# Editing a minibinder against acyl carrier protein

The target was acyl carrier protein from the Rhizobium/Agrobacterium group.

Target sequence: MVSFSVPTDTAVSEIRNRVTKIIGEQLGIADDKIVDTADFSEDLNADSLEVVQIVMEIEEEFGIEIPDAAADSLSTVGDAIRFIQLATT

Starting binder: SSPVAERVRRYMEESIREAKAAGIDIHDPPFKLAVMKRARAMYREVLGGNHREPLREAVALFRELLDAQ

The predicted pose of the binder on its target:
Amino acid sequence: MVSFSVPTDTAVSEIRNRVTKIIGEQLGIADDKIVDTADFSEDLNADSLEVVQIVMEIEEEFGIEIPDAAADSLSTVGDAIRFIQLATT
Amino acid sequence: SSPVAERVRRYMEESIREAKAAGIDIHDPPFKLAVMKRARAMYREVLGGNHREPLREAVALFRELLDAQ
Repeated sequence: MVSFSVPTDTAVSEIRNRVTKIIGEQLGIADDKIVDTADFSEDLNADSLEVVQIVMEIEEEFGIEIPDAAADSLSTVGDAIRFIQLATT
Repeated sequence: SSPVAERVRRYMEESIREAKAAGIDIHDPPFKLAVMKRARAMYREVLGGNHREPLREAVALFRELLDAQ
């Protein structure tokens, strides 16, 4: 019998991989720079339009909606990953 | 360019013009997010579903229009 499962390390790793690909493609940067603690603006040098694009790419990739207030509070890659975990559980 | 892309361009140009007339800073993230979400909706209306390729084109267009100000 297969039970309904909660997010696991594998599920989180899959989310991280998909987010990393989005960010790397949008910003033209190597995957090894895209760590959970990286700030989009200060560490990855994203401008505000690039952040808007990343937010919208995440919405499309994961089939979720990110309210404007929540988007404004996503400072780091890890913040985005946590939001996606919660929105897709 | 496609007919929906031409509509999106006109919408973005009008939005910038209207925002400037209203004293709205067109470089503020909330304005940019609103315009881009509407542009995505316009593409979805025509193409159906989620379409990432039009999003990239719309971003490039909006950046061009913002830079031209």

All structures and binding outcomes here were predicted by computation, and none was measured.

## Step 1: L33N/R40A/L55N

L33N/R40A/L55N was predicted to weaken binding greatly relative to the start, which remained the running best. On binder helix 2, Asn33 hydrogen-bonded to target Asp68 but lost leucine's packing against Val52. Ala40 still touched target Met56 but gave up salt bridges to Glu59 and Glu60. On helix 3, Asn55 lost leucine's contact with target Met56. Reduced hydrophobic cover and charge pairing probably both mattered, though the edits were not separated.

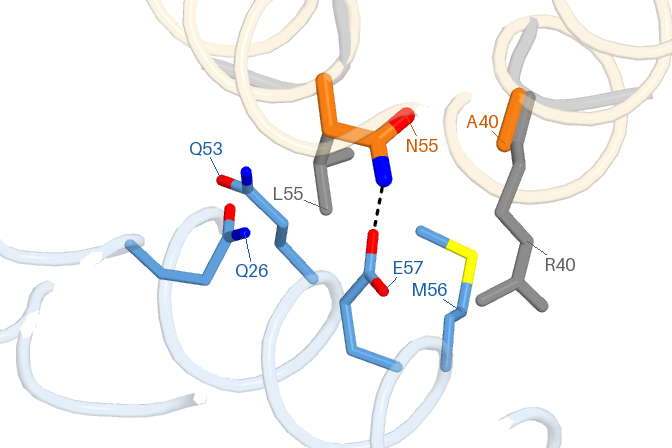
L55N and R40A near target Gln53, Met56 and Glu57, with old side chains gray, new ones orange and target residues blue. Dashes in these pictures mark polar contacts in a single prediction; the text counts only contacts that most of the models share.

## Step 2: R63Y

R63Y sharply weakened predicted binding. On binder helix 3, Arg63 had formed a salt bridge with target Asp47 and rested against Leu49. The tyrosine variant could not be placed reliably on the target, perhaps because a neutral ring cannot replace that charge pair.

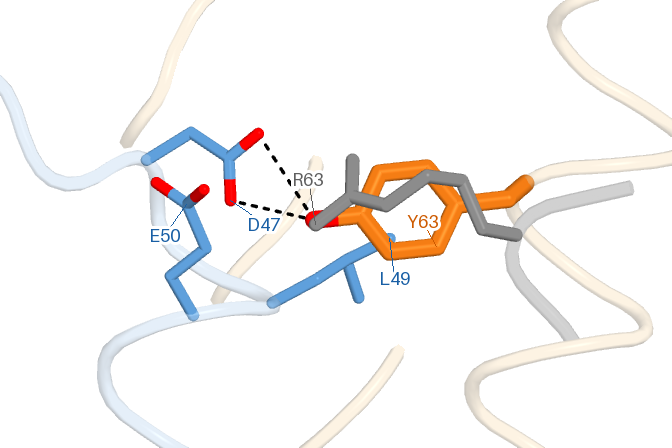
R63Y beside target Asp47, Leu49 and Glu50.

## Step 3: M36L/N50K/R63Y

With M36L/N50K/R63Y, binding was predicted to weaken markedly. The binder's Met36, on helix 2, had covered target Val52 and Met56, while its loop residue Asn50 had only grazed target Glu60. No dependable binding arrangement emerged. R63Y had been damaging alone, so little could be inferred about the other edits.

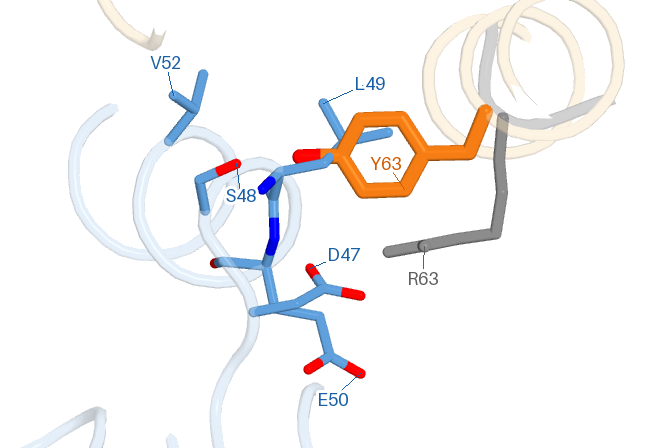
R63Y near target Asp47, Leu49 and Glu50, with the variant laid onto the earlier design's pose.

## Step 4: H27Y/M36F/V59S

H27Y/M36F/V59S was predicted to weaken binding substantially. Binder loop residue His27 had brushed target Ser48, Met36 had lain over target Val52 and Met56, and Val59 on helix 3 had met target Leu49 and Gln53. The variant's placement was uncertain. A rigid ring might fit poorly where methionine could flex, and serine offers less hydrophobic surface than valine, but neither explanation was tested separately.

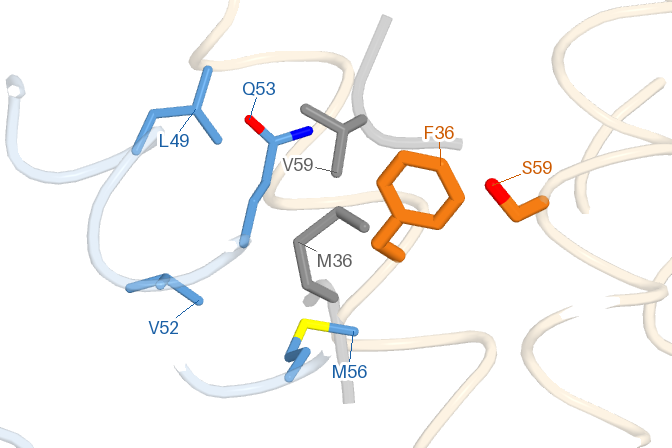
M36F and V59S with target Leu49, Val52, Gln53 and Met56.

## Step 5: H51Y

H51Y weakened predicted binding. His51, on binder helix 3, had hardly reached target Glu60, whereas tyrosine lay against it and formed a hydrogen bond. Binder Arg52 meanwhile lost its packing against target Glu61. These contacts did not clearly explain the result.

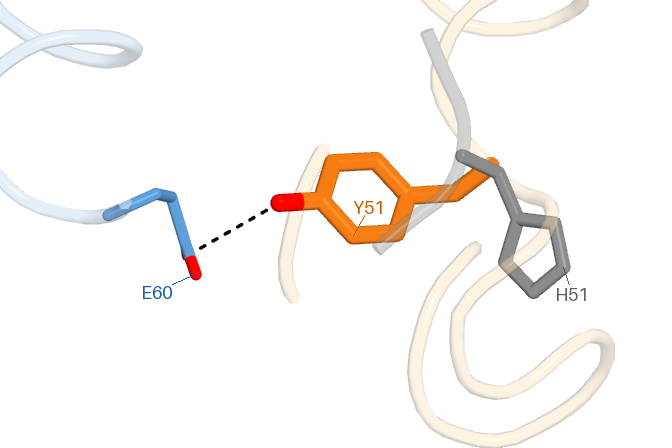
H51Y beside target Glu60, with the old binder laid onto the new pose.

## Step 6: K37A

Binding was predicted to weaken with K37A. From binder helix 2, Lys37 had formed salt bridges with target Glu59 and Asp68 and a hydrogen bond to the Ile66 backbone. Alanine made no lasting contact, suggesting that this acidic site called for reach and positive charge.

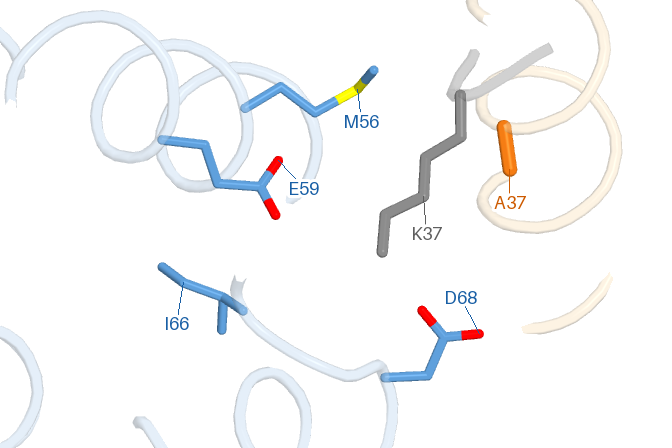
K37A with target Met56, Glu59, Ile66 and Asp68.

## Step 7: L33V/R40Y/R56S

L33V/R40Y/R56S was predicted to weaken binding. Binder Val33 preserved the contacts with target Val52 and Asp68. Tyr40 lay against target Met56 and Glu60 without arginine's salt bridges, and Ser56 on binder helix 3 lost bridges to target Glu25 and Glu57. Nearby packing also changed. Removing positive charges from an acidic interface was a plausible cause.

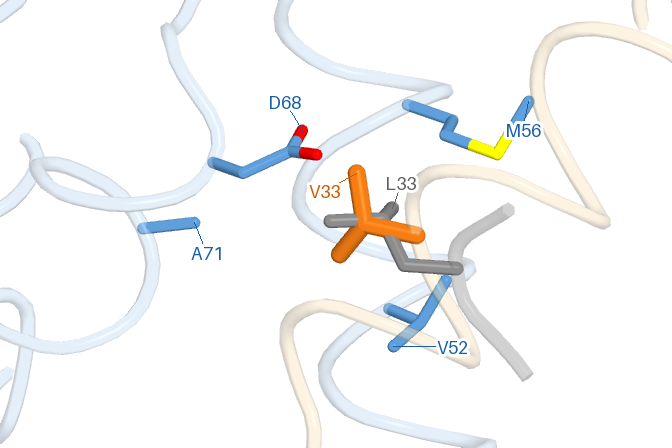
L33V near target Val52, Met56 and Asp68.

## Step 8: K37I

K37I greatly weakened predicted binding. Isoleucine only skimmed target Met56 and Asp68, lysine's polar contacts vanished, and the binder shifted on the target. The penalty exceeded alanine's, possibly because a branched hydrophobic group fitted awkwardly at this polar site besides lacking charge.

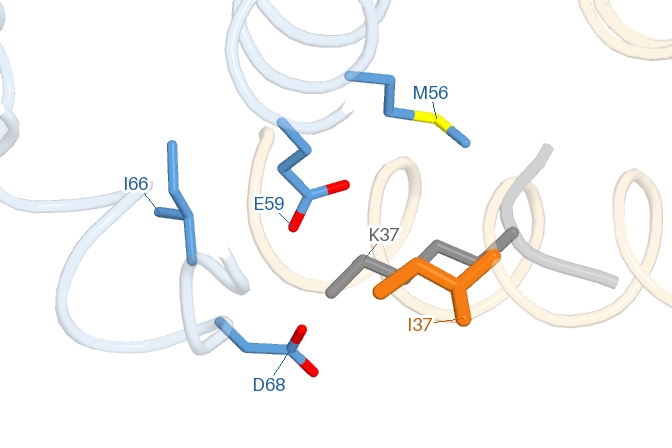
K37I among target Met56, Glu59, Ile66 and Asp68.

## Step 9: R63H

For R63H, binding was predicted to weaken severely. Histidine retained contact with target Leu49 but lost the salt bridge to Asp47. Shorter and mostly neutral, it apparently could do only the packing part of arginine's job.

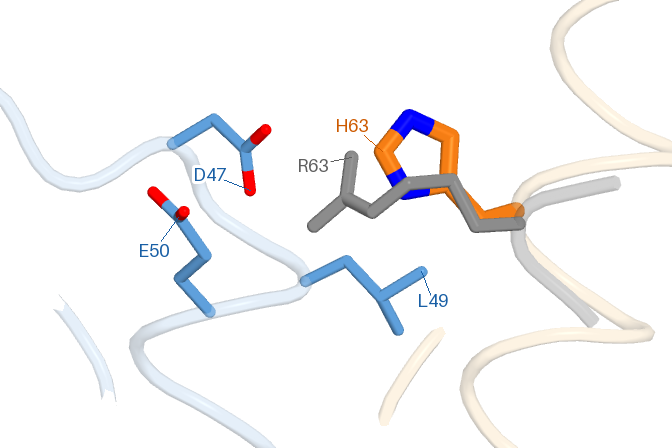
R63H next to target Asp47, Leu49 and Glu50.

## Step 10: R63F

R63F was predicted to weaken binding by a wide margin. As with tyrosine, the binder found no reliable position. Phenylalanine cannot pair with target Asp47, which again suggested that hydrophobic bulk near Leu49 was insufficient.

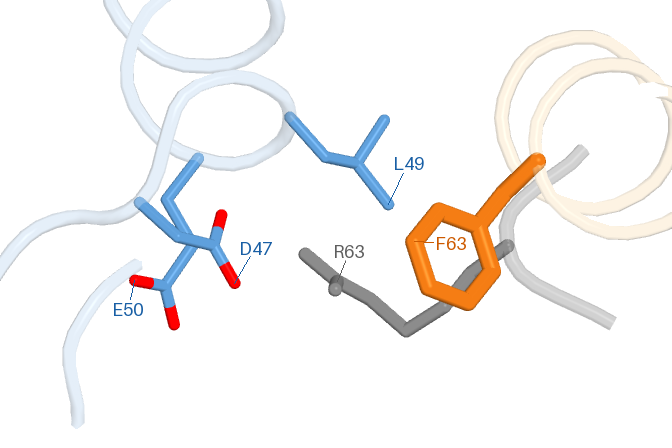
R63F with target Asp47, Leu49 and Glu50.

## Step 11: P29F

P29F was predicted to strengthen binding, and the variant replaced the start as the running best. Early in binder helix 2, proline had contacted only target Ser48. Phenylalanine kept that contact and reached target Val51, Val52, Ala71 and Asp72, while binder Arg52 gained a salt bridge to target Glu57. The ring probably helped by covering a largely nonpolar patch beyond proline's reach.

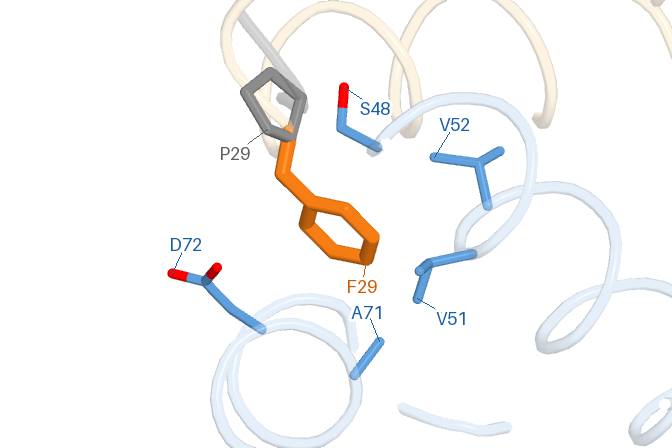
P29F with target Ser48, Val51, Val52, Ala71 and Asp72.

## Step 12: P3D/P30R/Y43I

Added to P29F, P3D/P30R/Y43I strengthened predicted binding and was carried forward. On binder helix 2, Pro30 had scarcely met target Asp72, whereas arginine rested against Ala69 and Asp72, bringing positive charge to an acidic edge. Binder positions 3 (helix 1) and 43 (helix 2) had no persistent target contact before or after. Elsewhere, binder His51 gained a hydrogen bond to target Glu60, and Arg52 lost contacts with target Glu60 and Glu61. No edit could be credited alone.

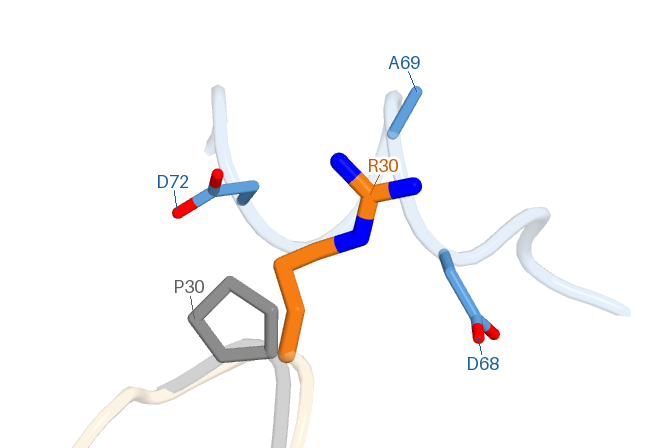
P30R beside target Asp68, Ala69 and Asp72.

## Step 13: R30Y/R56M/R63L

Against the new running best, R30Y/R56M/R63L was predicted to weaken binding greatly. Binder Tyr30 traded contact with target Ala69 for Asp68 and hydrogen-bonded to Asp72. Binder position 56 made only glancing contacts either way. Leu63 still met target Leu49 but lost the Asp47 salt bridge, consistent with earlier losses at this position, although the other edits may have contributed.

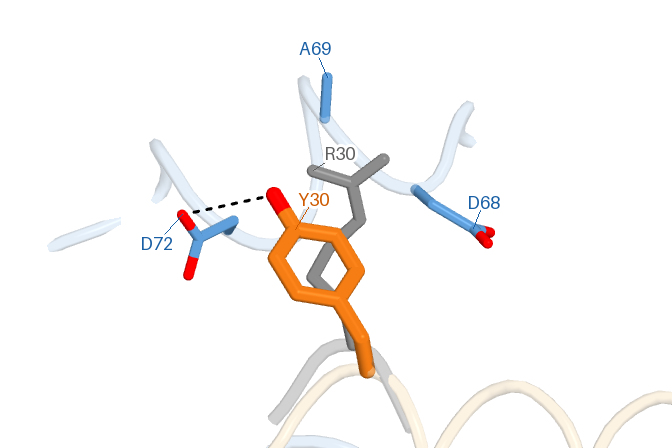
R30Y near target Asp68, Ala69 and Asp72.

## Step 14: F29H/L33G/R40I

Predicted binding weakened steeply with F29H/L33G/R40I. The binder's Phe29 and Leu33 had covered the patch around target Val52, and its Arg40 had bridged target Glu59 and Glu60. The new complex was too uncertain to read. Histidine is more polar than phenylalanine, glycine removes packing and can loosen a helix, and isoleucine lacks charge, so each could have hurt.

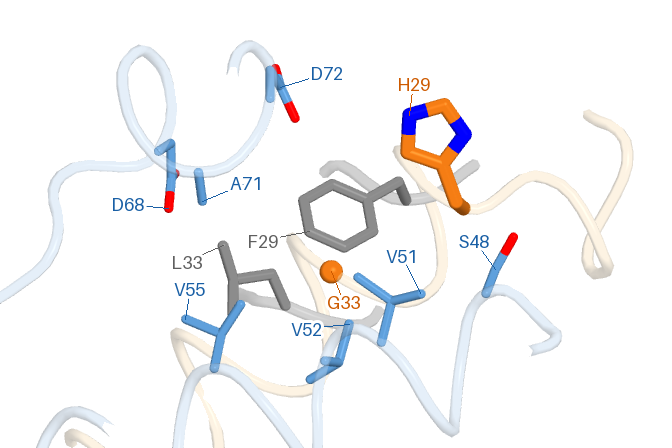
F29H and L33G near target Val51, Val52, Asp68 and Ala71.

## Step 15: V59F

V59F was predicted to strengthen binding and joined the running best. From binder helix 3, phenylalanine kept valine's contacts with target Leu49 and Gln53 and extended to Val52 and Met56. Binder Leu33 also gained contact with target Met56, while Arg30 lost its contact with target Ala69. The larger side chain likely buried the hydrophobic face of the target helix more fully.

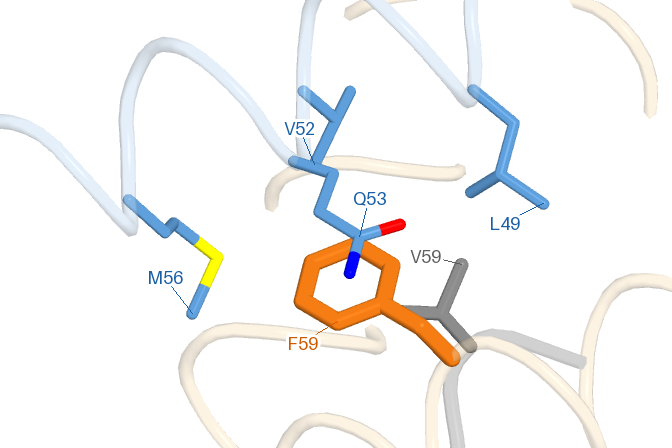
V59F with target Leu49, Val52, Gln53 and Met56.

## Step 16: K37R

K37R left predicted binding essentially unchanged, and lysine was retained. Arginine reproduced its contact with target Met56, the salt bridges to Glu59 and Asp68, and the hydrogen bond to the Ile66 backbone, although binder His51 lost its hold on target Glu60. Either long, positive side chain appeared to suit the site.

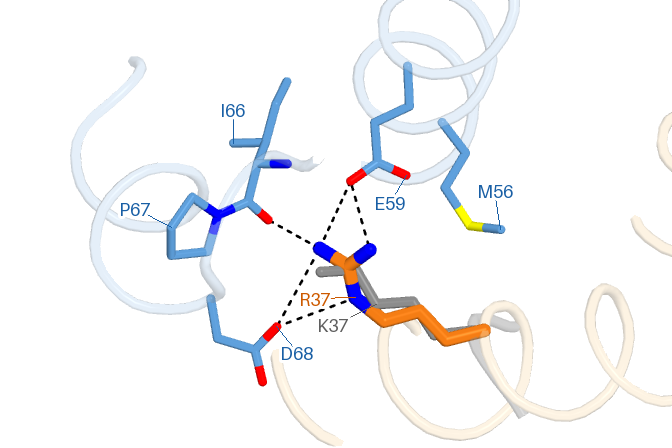
K37R among target Met56, Glu59, Ile66 and Asp68.

## The design with P3D/P29F/P30R/Y43I/V59F

The overall best design carried P3D/P29F/P30R/Y43I/V59F, which together were predicted to strengthen binding greatly over the start, with a confidently modelled interface.

Final binder: SSDVAERVRRYMEESIREAKAAGIDIHDFRFKLAVMKRARAMIREVLGGNHREPLREAFALFRELLDAQ

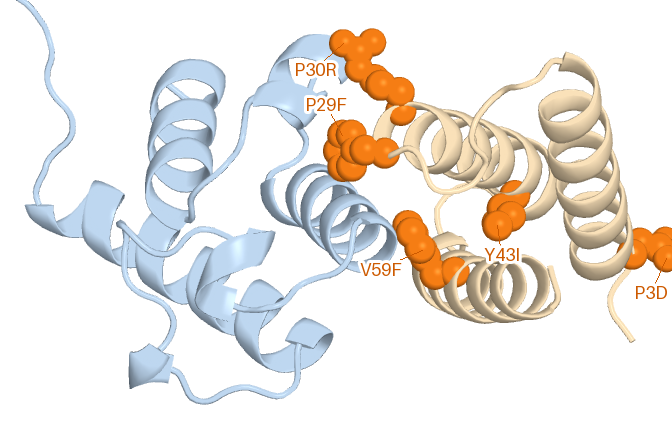
The whole final complex, with the target pale blue, the binder pale orange and side chains that differ from the start as orange spheres.

## What this target wants from a binder

The predictions favored hydrophobic cover over target Leu49, Val51, Val52 and Met56. Phenylalanine at binder positions 29 and 59 each improved on a smaller residue, alongside the binder's Leu33, Met36, Leu55 and Phe62.

Around that core, they favored long, positive side chains facing the target's acids. The clearest cases were binder Arg63, paired with target Asp47, and lysine or arginine at binder position 37, paired with target Glu59 and Asp68. Binder Arg30, Arg40, Arg44, Arg52 and Arg56 also formed salt bridges in the final model, but none was edited alone.

The predictions disfavored neutral replacements at binder positions 37 and 63, and tyrosine at 51 despite its added contacts. Combinations that made the core more polar or removed Arg40 also fared poorly. Aromatic rings were favored where they extended nonpolar packing, and disfavored where they displaced a charge pair.